Substitutions in a minibinder against a manganese transport regulator

The target was the manganese transport regulator from Methanothermobacter.

Target sequence: MELTRSMENYLETLYRLSSHGIVKTSDLSSRMNVRPSSVTQMLKRLHEMGLVIYHPYLGAELTDEGREIAEMVLRRHMILECFFHNVLGMDLDSSYEEASRMKHELFRETELALMRYLRNPARCPHGIPIP

Starting binder sequence: KFNLQKFLERFIKLLKKESDDDDSERREKAIDKLEKAVDALKEFKKKNGGDGDDFEDEIKAIKKAN

The predicted pose of the binder on its target:
């Protein structure tokens, strides 16, 4: 299954917002700064792919498969944040944004090598647990 | 086999292609940091026989340069 960068961003955002349930379309629209119609279109596509359960008039929740992908994307984002911030000395905002661009390009071996070098950090530079 | 230098060079290339962004100053600073890291890795490899692939030693060289 080939995922676009946009699809991976949606899955990560769903994971970050889904503490205990369904994530509202309006919350995704606000967090990602995209139109509600674009959010709905993407959620329906992710639903067709088996990665979310779309609830009309309410929002969406991750399936088990969608959650696994979201956790992988988030882990890669946070590992890159640690690298950019703790190794390259980039500020927190730059580390987050540039890691967000690069997370889609990270291979599993690269992810594991960086994690090992960073001594398996439990949290990103913002203090949030790495999944 | 993971190659940290090639990884960083790929990232620099990707950042340079995103020219139509309001964050050009932030991106240029990130590119500068990445280019310095690549330069540090090249210097490290010259001193260590060209096959230096100890990931921790490479990262230490980057940290020392930054």
């Amino acid at each position: 299954m080939e995922l676009t960068r946009s699809m991976e961003n949606y899955l990560e955002t769903l994971y970050r917002l889904s503490s205990h349930g369904i994530v509202k379309t309006s919350d995704l629209s606000s967090r990602m700064n995209v139109r509600p119609s674009s959010v709905t279109q993407m959620l329906k596509r992710l639903h067709e792919m088996g990665l979310v359960i779309y609830h009309p008039y309410l929002g969406a929740e991750l399936t088990d498969e969608g959650r696994e992908i979201a956790e992988m994307v988030l882990r890669r984002h946070m590992i890159l944040e640690c690298f950019f911030h703790n190794v390259l000395g980039m500020d927190l905002d730059s580390s987050y944004e540039e890691a967000s661009r690069m997370k889609h390009e990270l291979f599993r071996e690269t992810e594991l090598a960086l994690m090992r070098y960073l001594r398996n950090p439990a949290r990103c530079p913002h203090g949030i647990p790495i999944p | 086999k993971f190659n940290l230098q090639k990884f960083l060079e790929r990232f620099i290339k990707l950042l340079k292609k995103e020219s139509d962004d309001d964050d050009s100053e932030r991106r240029e600073k990130a590119i500068d940091k990445l280019e310095k890291a690549v330069d540090a890795l090249k210097e490290f490899k010259k001193k260590n026989g060209g096959d230096g692939d100890d990931f921790e030693d490479e990262i230490k060289a980057i940290k020392k340069a930054n």

Every structure and effect reported here came from computational prediction, not from measurement.

If Arg26→Met/Ile59→Val/Lys63→Leu went ahead, the starting design, as incumbent, was predicted to remain by far the better binder. Arg26 had rested against the target's Ser94 and Glu97, while Ile59 and Lys63 had both met target Val87. The variant could not be placed reliably. Losing a positive charge near glutamate or trimming a hydrophobic contact may have been responsible.

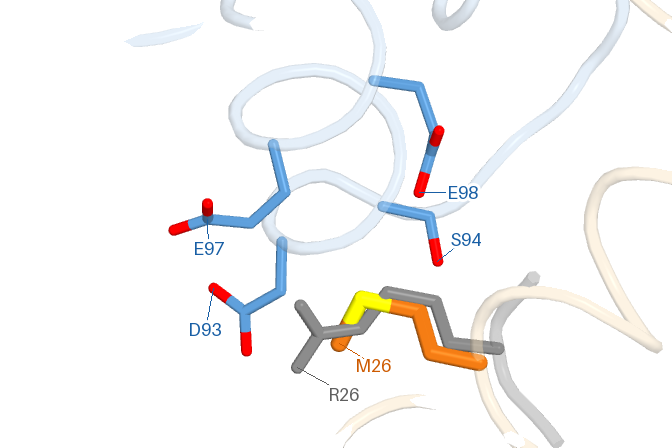
Arg26→Met near target Ser94 and Glu97, with the old side chain gray, the new one orange and target residues blue. The close-ups each come from a single predicted structure, whose polar contacts are dashed; some don't hold up in repeat predictions, and the text doesn't count them.

In terms of predicted binding, Ile59→Tyr/Ile62→Arg made the binder far inferior to the incumbent. Both isoleucines, in the third helix, had leaned on target Val87, with Ile59 also reaching target Tyr117. No dependable arrangement emerged, perhaps because a bulky ring and a charged side chain suited this nonpolar patch poorly.

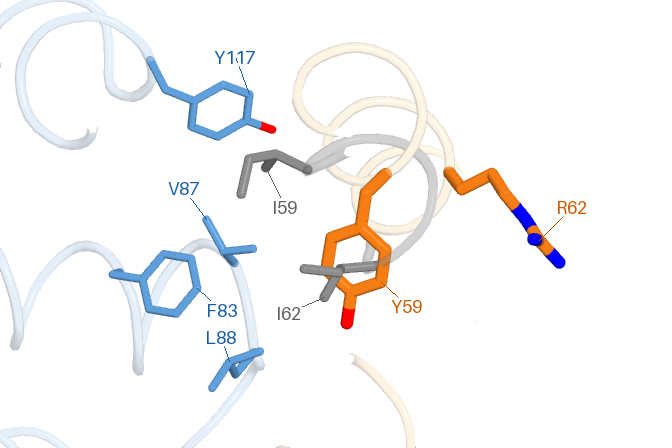
Ile59→Tyr/Ile62→Arg laid onto the earlier pose, beside target Val87 and Tyr117.

Ala37→Met/Asn66→Trp in the binder: predicted to bind far more poorly than the incumbent. Ala37 in the second helix had only grazed target Leu88, and the terminal Asn66 had brushed target Val87 and Leu88. The larger replacements may have lacked room, though the variant's position was too uncertain to show a clash.

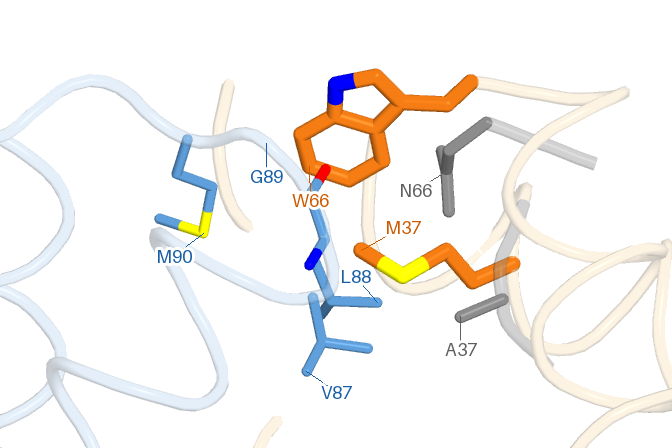
Ala37→Met/Asn66→Trp around target Val87, Leu88 and Met90.

With Phe7→Asn/Glu56→Met in place, the incumbent was expected to be roughly matched, and it was retained. Phe7 in the first helix had nestled against target Met102, Leu106 and Thr110. Asparagine instead hydrogen-bonded to the target's Thr110 and to the backbone of its Glu105 and Phe107. Met56 exchanged a salt bridge to target Arg119 for contact with target Tyr117. The new interactions may have offset the lost ones.

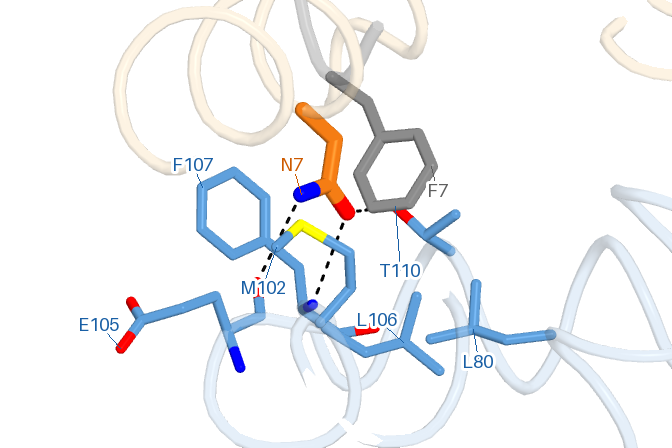
Phe7→Asn among target Met102, Glu105, Leu106, Phe107 and Thr110.

As modelled, Leu8→Phe/Arg26→Lys left the binder much inferior to the incumbent. Leu8 in the first helix had lain against target Phe83, and Arg26, in a loop, against target Ser94 and Glu97. Although the substitutions preserved hydrophobicity and charge, no credible complex formed, suggesting that side-chain shape mattered at one or both sites.

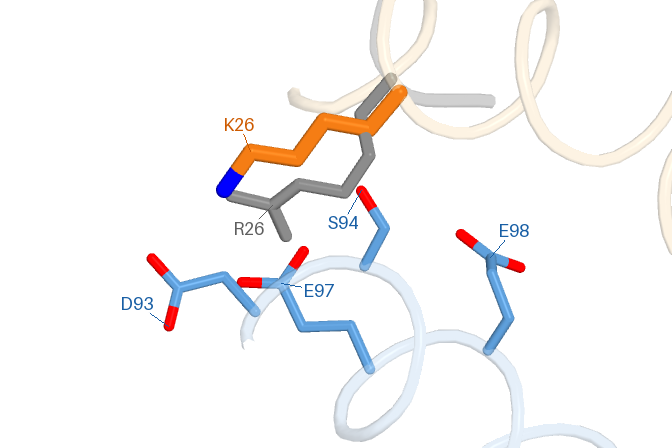
Arg26→Lys beside target Asp93, Ser94, Glu97 and Glu98.

Phe7→Thr/Phe11→Val/Glu56→Tyr in the binder: computed to be a much poorer binder than the incumbent. Both phenylalanines had touched target Met102, Phe11 had also met target Phe84, and Glu56 had paired with target Arg119. The variant found no reliable placement. Short, branched side chains plausibly left the hydrophobic surface uncovered, with the salt bridge removed as well.

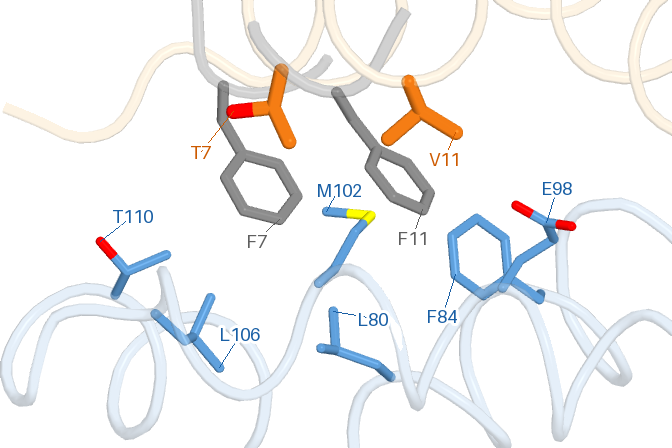
Phe7→Thr/Phe11→Val facing target Phe84, Met102, Leu106 and Thr110.

If Phe11→Met/Asp23→Asn/Arg27→Ser went ahead, the incumbent was predicted to be outperformed, and this variant replaced it. Met11 kept the contacts with target Phe84 and Met102. In the loop, Ser27 removed a positive charge close to target Arg101, and Asn23 settled against that arginine, although binder Asp21 lost its salt bridge to it. Relief of repulsion was a plausible contributor, but no substitution was tested alone.

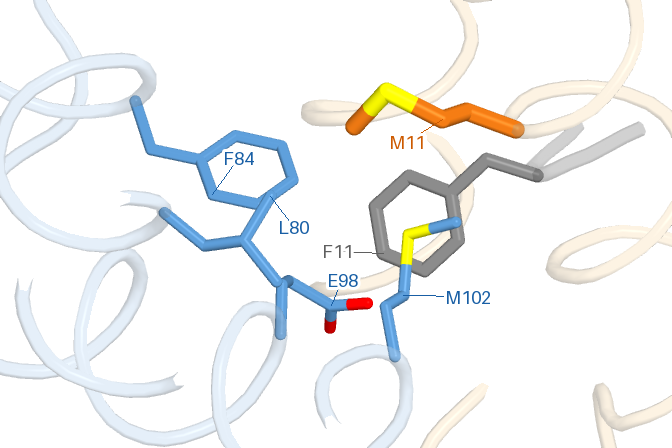
Phe11→Met with target Leu80, Phe84, Glu98 and Met102.

For binding the target, Phe7→Asp/Lys63→Phe was modelled as far inferior to the new incumbent. Phe7 had sat among target Leu106, Thr110 and Leu114, and Lys63 alongside target Val87. The variant's placement was unresolved. Since asparagine had been tolerated at position 7, burying a charge may have cost more than losing the ring, though Phe63 could also have been at fault.

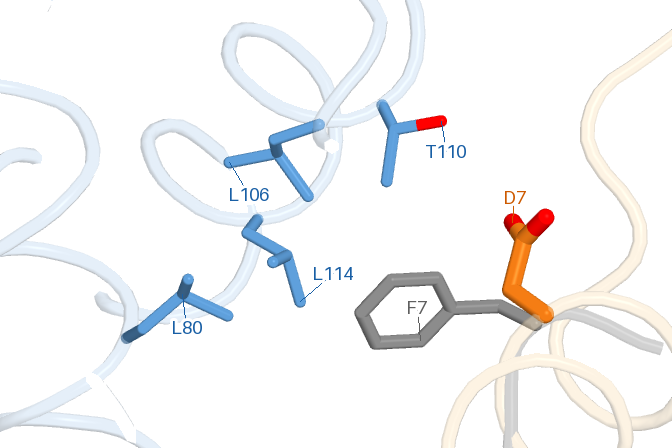
Phe7→Asp laid onto the earlier pose, near target Leu106, Thr110 and Leu114.

Phe2→Ile/Lys33→Leu in the binder: expected to bind less well than the incumbent. Near the binder's amino terminus, Ile2 still met target Thr110 and Ala113, but its backbone no longer hydrogen-bonded to target Glu109. Leu33 in the second helix kept contact with target Met90 while losing target Leu88, whose backbone had accepted a hydrogen bond from the lysine. Either lost bond could have mattered.

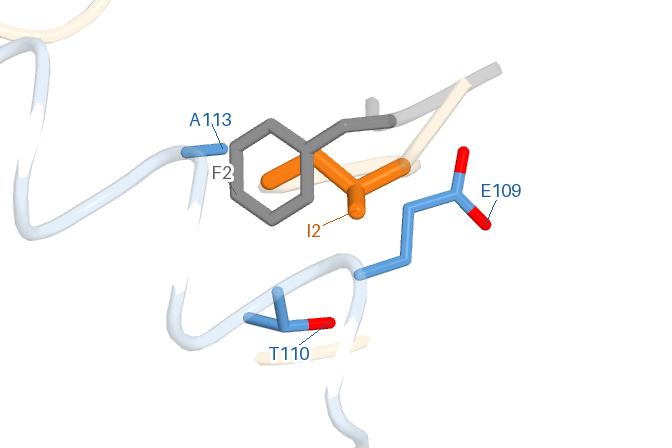
Phe2→Ile next to target Glu109, Thr110 and Ala113.

Set against Met11→Leu/Arg26→Glu, the incumbent was predicted to be much the better binder. Met11 had fitted against target Phe84 and Met102, and Arg26 against target Ser94, Glu97 and Glu98. The variant gave no trustworthy complex. Glutamate may have been repelled by those acidic neighbors, and branched leucine may have fitted less well than flexible methionine.

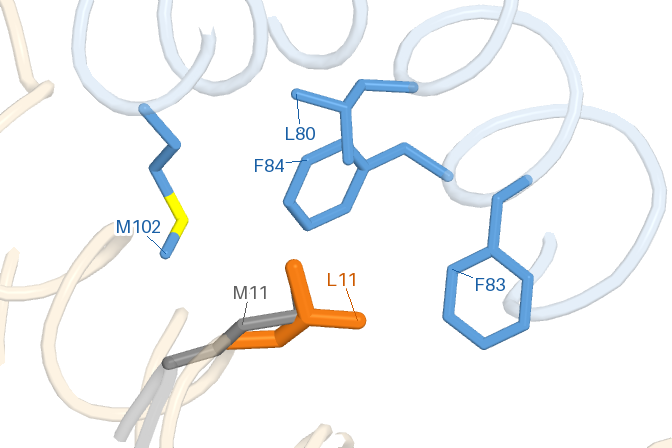
Met11→Leu laid onto the earlier pose, by target Phe83, Phe84 and Met102.

In terms of computed binding, Lys1→Met/Leu34→Ile made the binder inferior to the incumbent. Lys1 had only skimmed target Glu109, and Met1 made no lasting contact. Ile34 in the second helix kept target Leu88 and added target Phe84, while binder Asn66 also came to rest on Leu88. These contacts did not explain the decline.

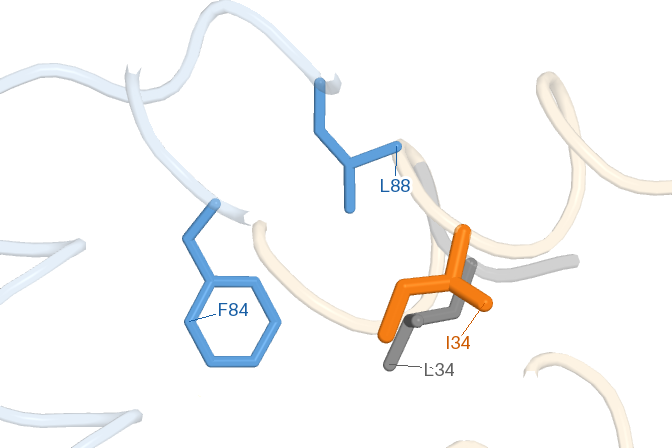
Leu34→Ile against target Phe84 and Leu88.

Arg10→His/Ser27→Gln in the binder: predicted to be on par with the incumbent, which stayed. His10 gave up a faint contact with target Glu105 and Leu106, and Gln27, like serine, hardly reached target Glu98 and Arg101. Both side chains were peripheral, consistent with so little change.

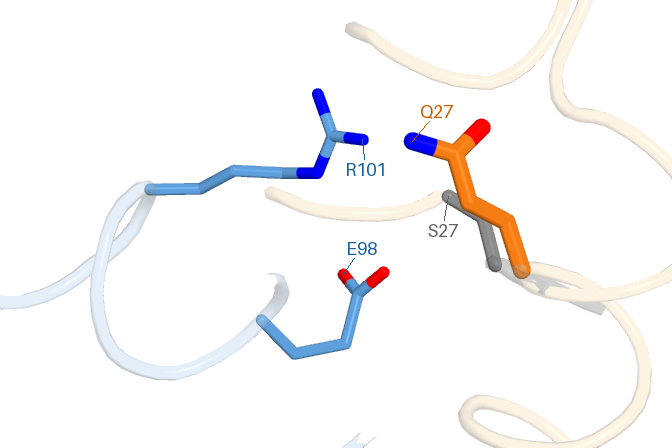
Ser27→Gln near target Glu98 and Arg101.

If Phe2→Asn/Lys63→Met went ahead, the incumbent was expected to remain the better binder. Asn2 held none of the contacts that phenylalanine had made with target Glu109, Thr110 and Ala113, whereas Met63 lay on target Val87 as lysine had. This pointed to a loosened amino terminus, without isolating it as the cause.

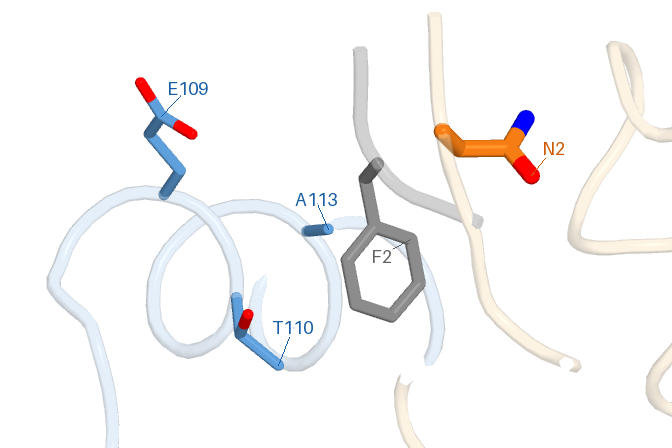
Phe2→Asn with target Glu109, Thr110 and Ala113.

In modelled binding, Leu14→Phe/Lys60→Glu made the binder superior to the incumbent, and both substitutions were carried forward. Phe14 in the first helix kept leucine's contacts with target Met102 and Glu105 and extended to target Arg101, perhaps because a broad ring covers more of these long side chains. Binder Asn66 gained contact with target Leu88. Position 60 had no persistent contact before or after, though its charge reversal could have acted indirectly.

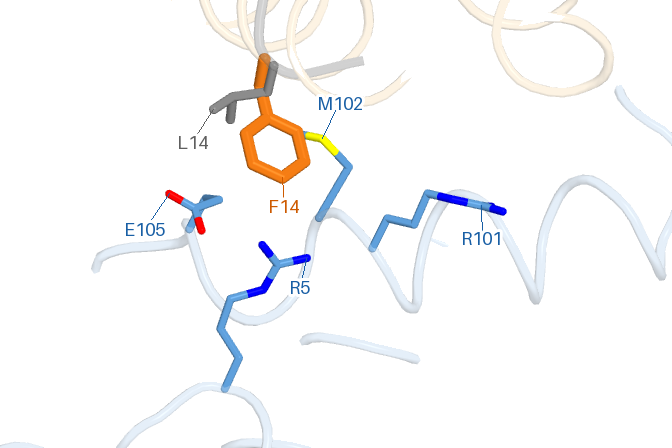
Leu14→Phe among target Arg5, Arg101, Met102 and Glu105.

Phe2→Trp/Glu18→Leu/Ala30→Lys in the binder: computed to bind far more poorly than the incumbent. The binder adopted a different pose, with position 2 moving from target Thr110, Ala113 and Tyr117 to lie on target Met102 and Glu105. Leu18 lost a salt bridge to target Arg5, and Lys30 lost alanine's fit against target Met90 and Glu98. The larger side chains at 2 and 30 may not have fitted the original arrangement.

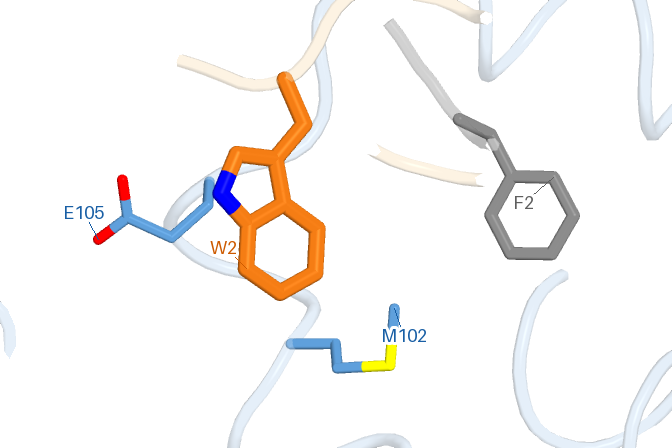
Phe2→Trp near target Met102 and Glu105, with the old binder laid onto the new pose.

With Arg10→Tyr/Leu15→Phe in place, the incumbent was predicted to be surpassed, and the variant took over. Arg10 had scarcely reached target Phe107, whereas Tyr10 lay on target Met102 and hydrogen-bonded to target Glu105. Phe15 added target Phe84 and Glu98 to leucine's contact with Met102. Elsewhere, binder Leu4 met target Phe83, and binder Lys33 lost its hydrogen bond to target Leu88. Wider aromatic coverage from the first helix seemed to outweigh that loss.

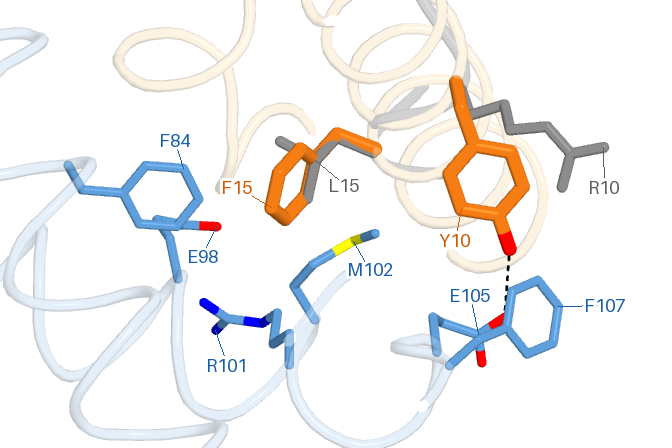
Arg10→Tyr/Leu15→Phe around target Phe84, Glu98, Met102 and Glu105.

In terms of predicted binding, Phe55→Asn/Glu58→Tyr/Asn66→Gln made the binder superior to the incumbent, and the substitutions were kept. Phe55 had pressed against target Tyr117 and Glu58 had hydrogen-bonded to it, but their replacements only grazed it. Gln66 stayed on target Leu88 without asparagine's hydrogen bonding to the target backbone, and binder Leu4 left target Phe83. These losses offered no explanation for the gain.

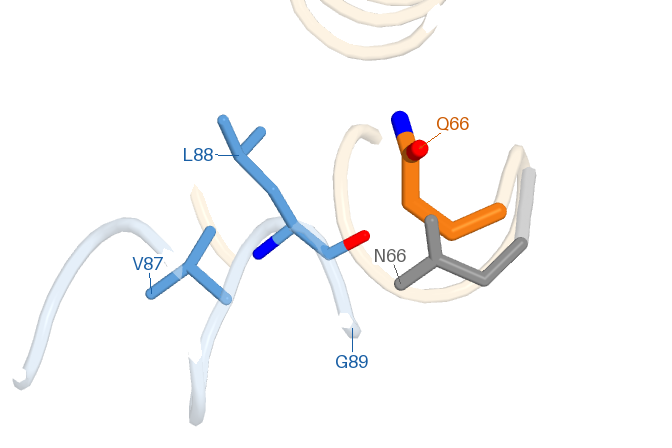
Asn66→Gln beside target Val87, Leu88 and Gly89.

That variant was the best overall, with a confidently modelled interface and far better predicted binding than the start. It carried Arg10→Tyr/Phe11→Met/Leu14→Phe/Leu15→Phe/Asp23→Asn/Arg27→Ser/Phe55→Asn/Glu58→Tyr/Lys60→Glu/Asn66→Gln.

Final binder sequence: KFNLQKFLEYMIKFFKKESDDDNSERSEKAIDKLEKAVDALKEFKKKNGGDGDDNEDYIEAIKKAQ

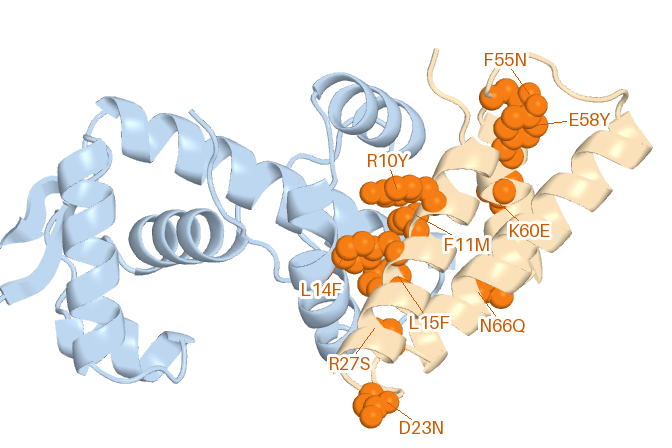
The final complex, with the target pale blue, the binder pale orange and side chains that differ from the start as orange spheres.

Because substitutions always came in groups, preferences at single positions remained inferences. The predictions favored a first helix that surrounded target Met102 and reached target Phe83 and Phe84, using aromatic rings at binder positions 7, 10, 14 and 15, leucine at 8 and methionine at 11. They favored phenylalanine at binder position 2, against target Thr110, Ala113 and Tyr117. In the other helices, the binder's small Ala30, long Lys33 and aliphatic Leu34, Ile59 and Ile62 covered the target's Val87, Leu88 and Met90. At the edges, binder Glu18 and Glu56 paired with target Arg5 and Arg119, and a neutral polar residue suited binder position 27, near target Glu98 and Arg101.

The predictions disfavored variants that replaced binder Phe2, Arg26 or Lys63, even though Arg26 ended up near the like-charged target Arg101. They also favored avoiding charge at binder positions 7 and 62, branched aliphatic side chains at 11, and added bulk at 8, 30, 37 and 59.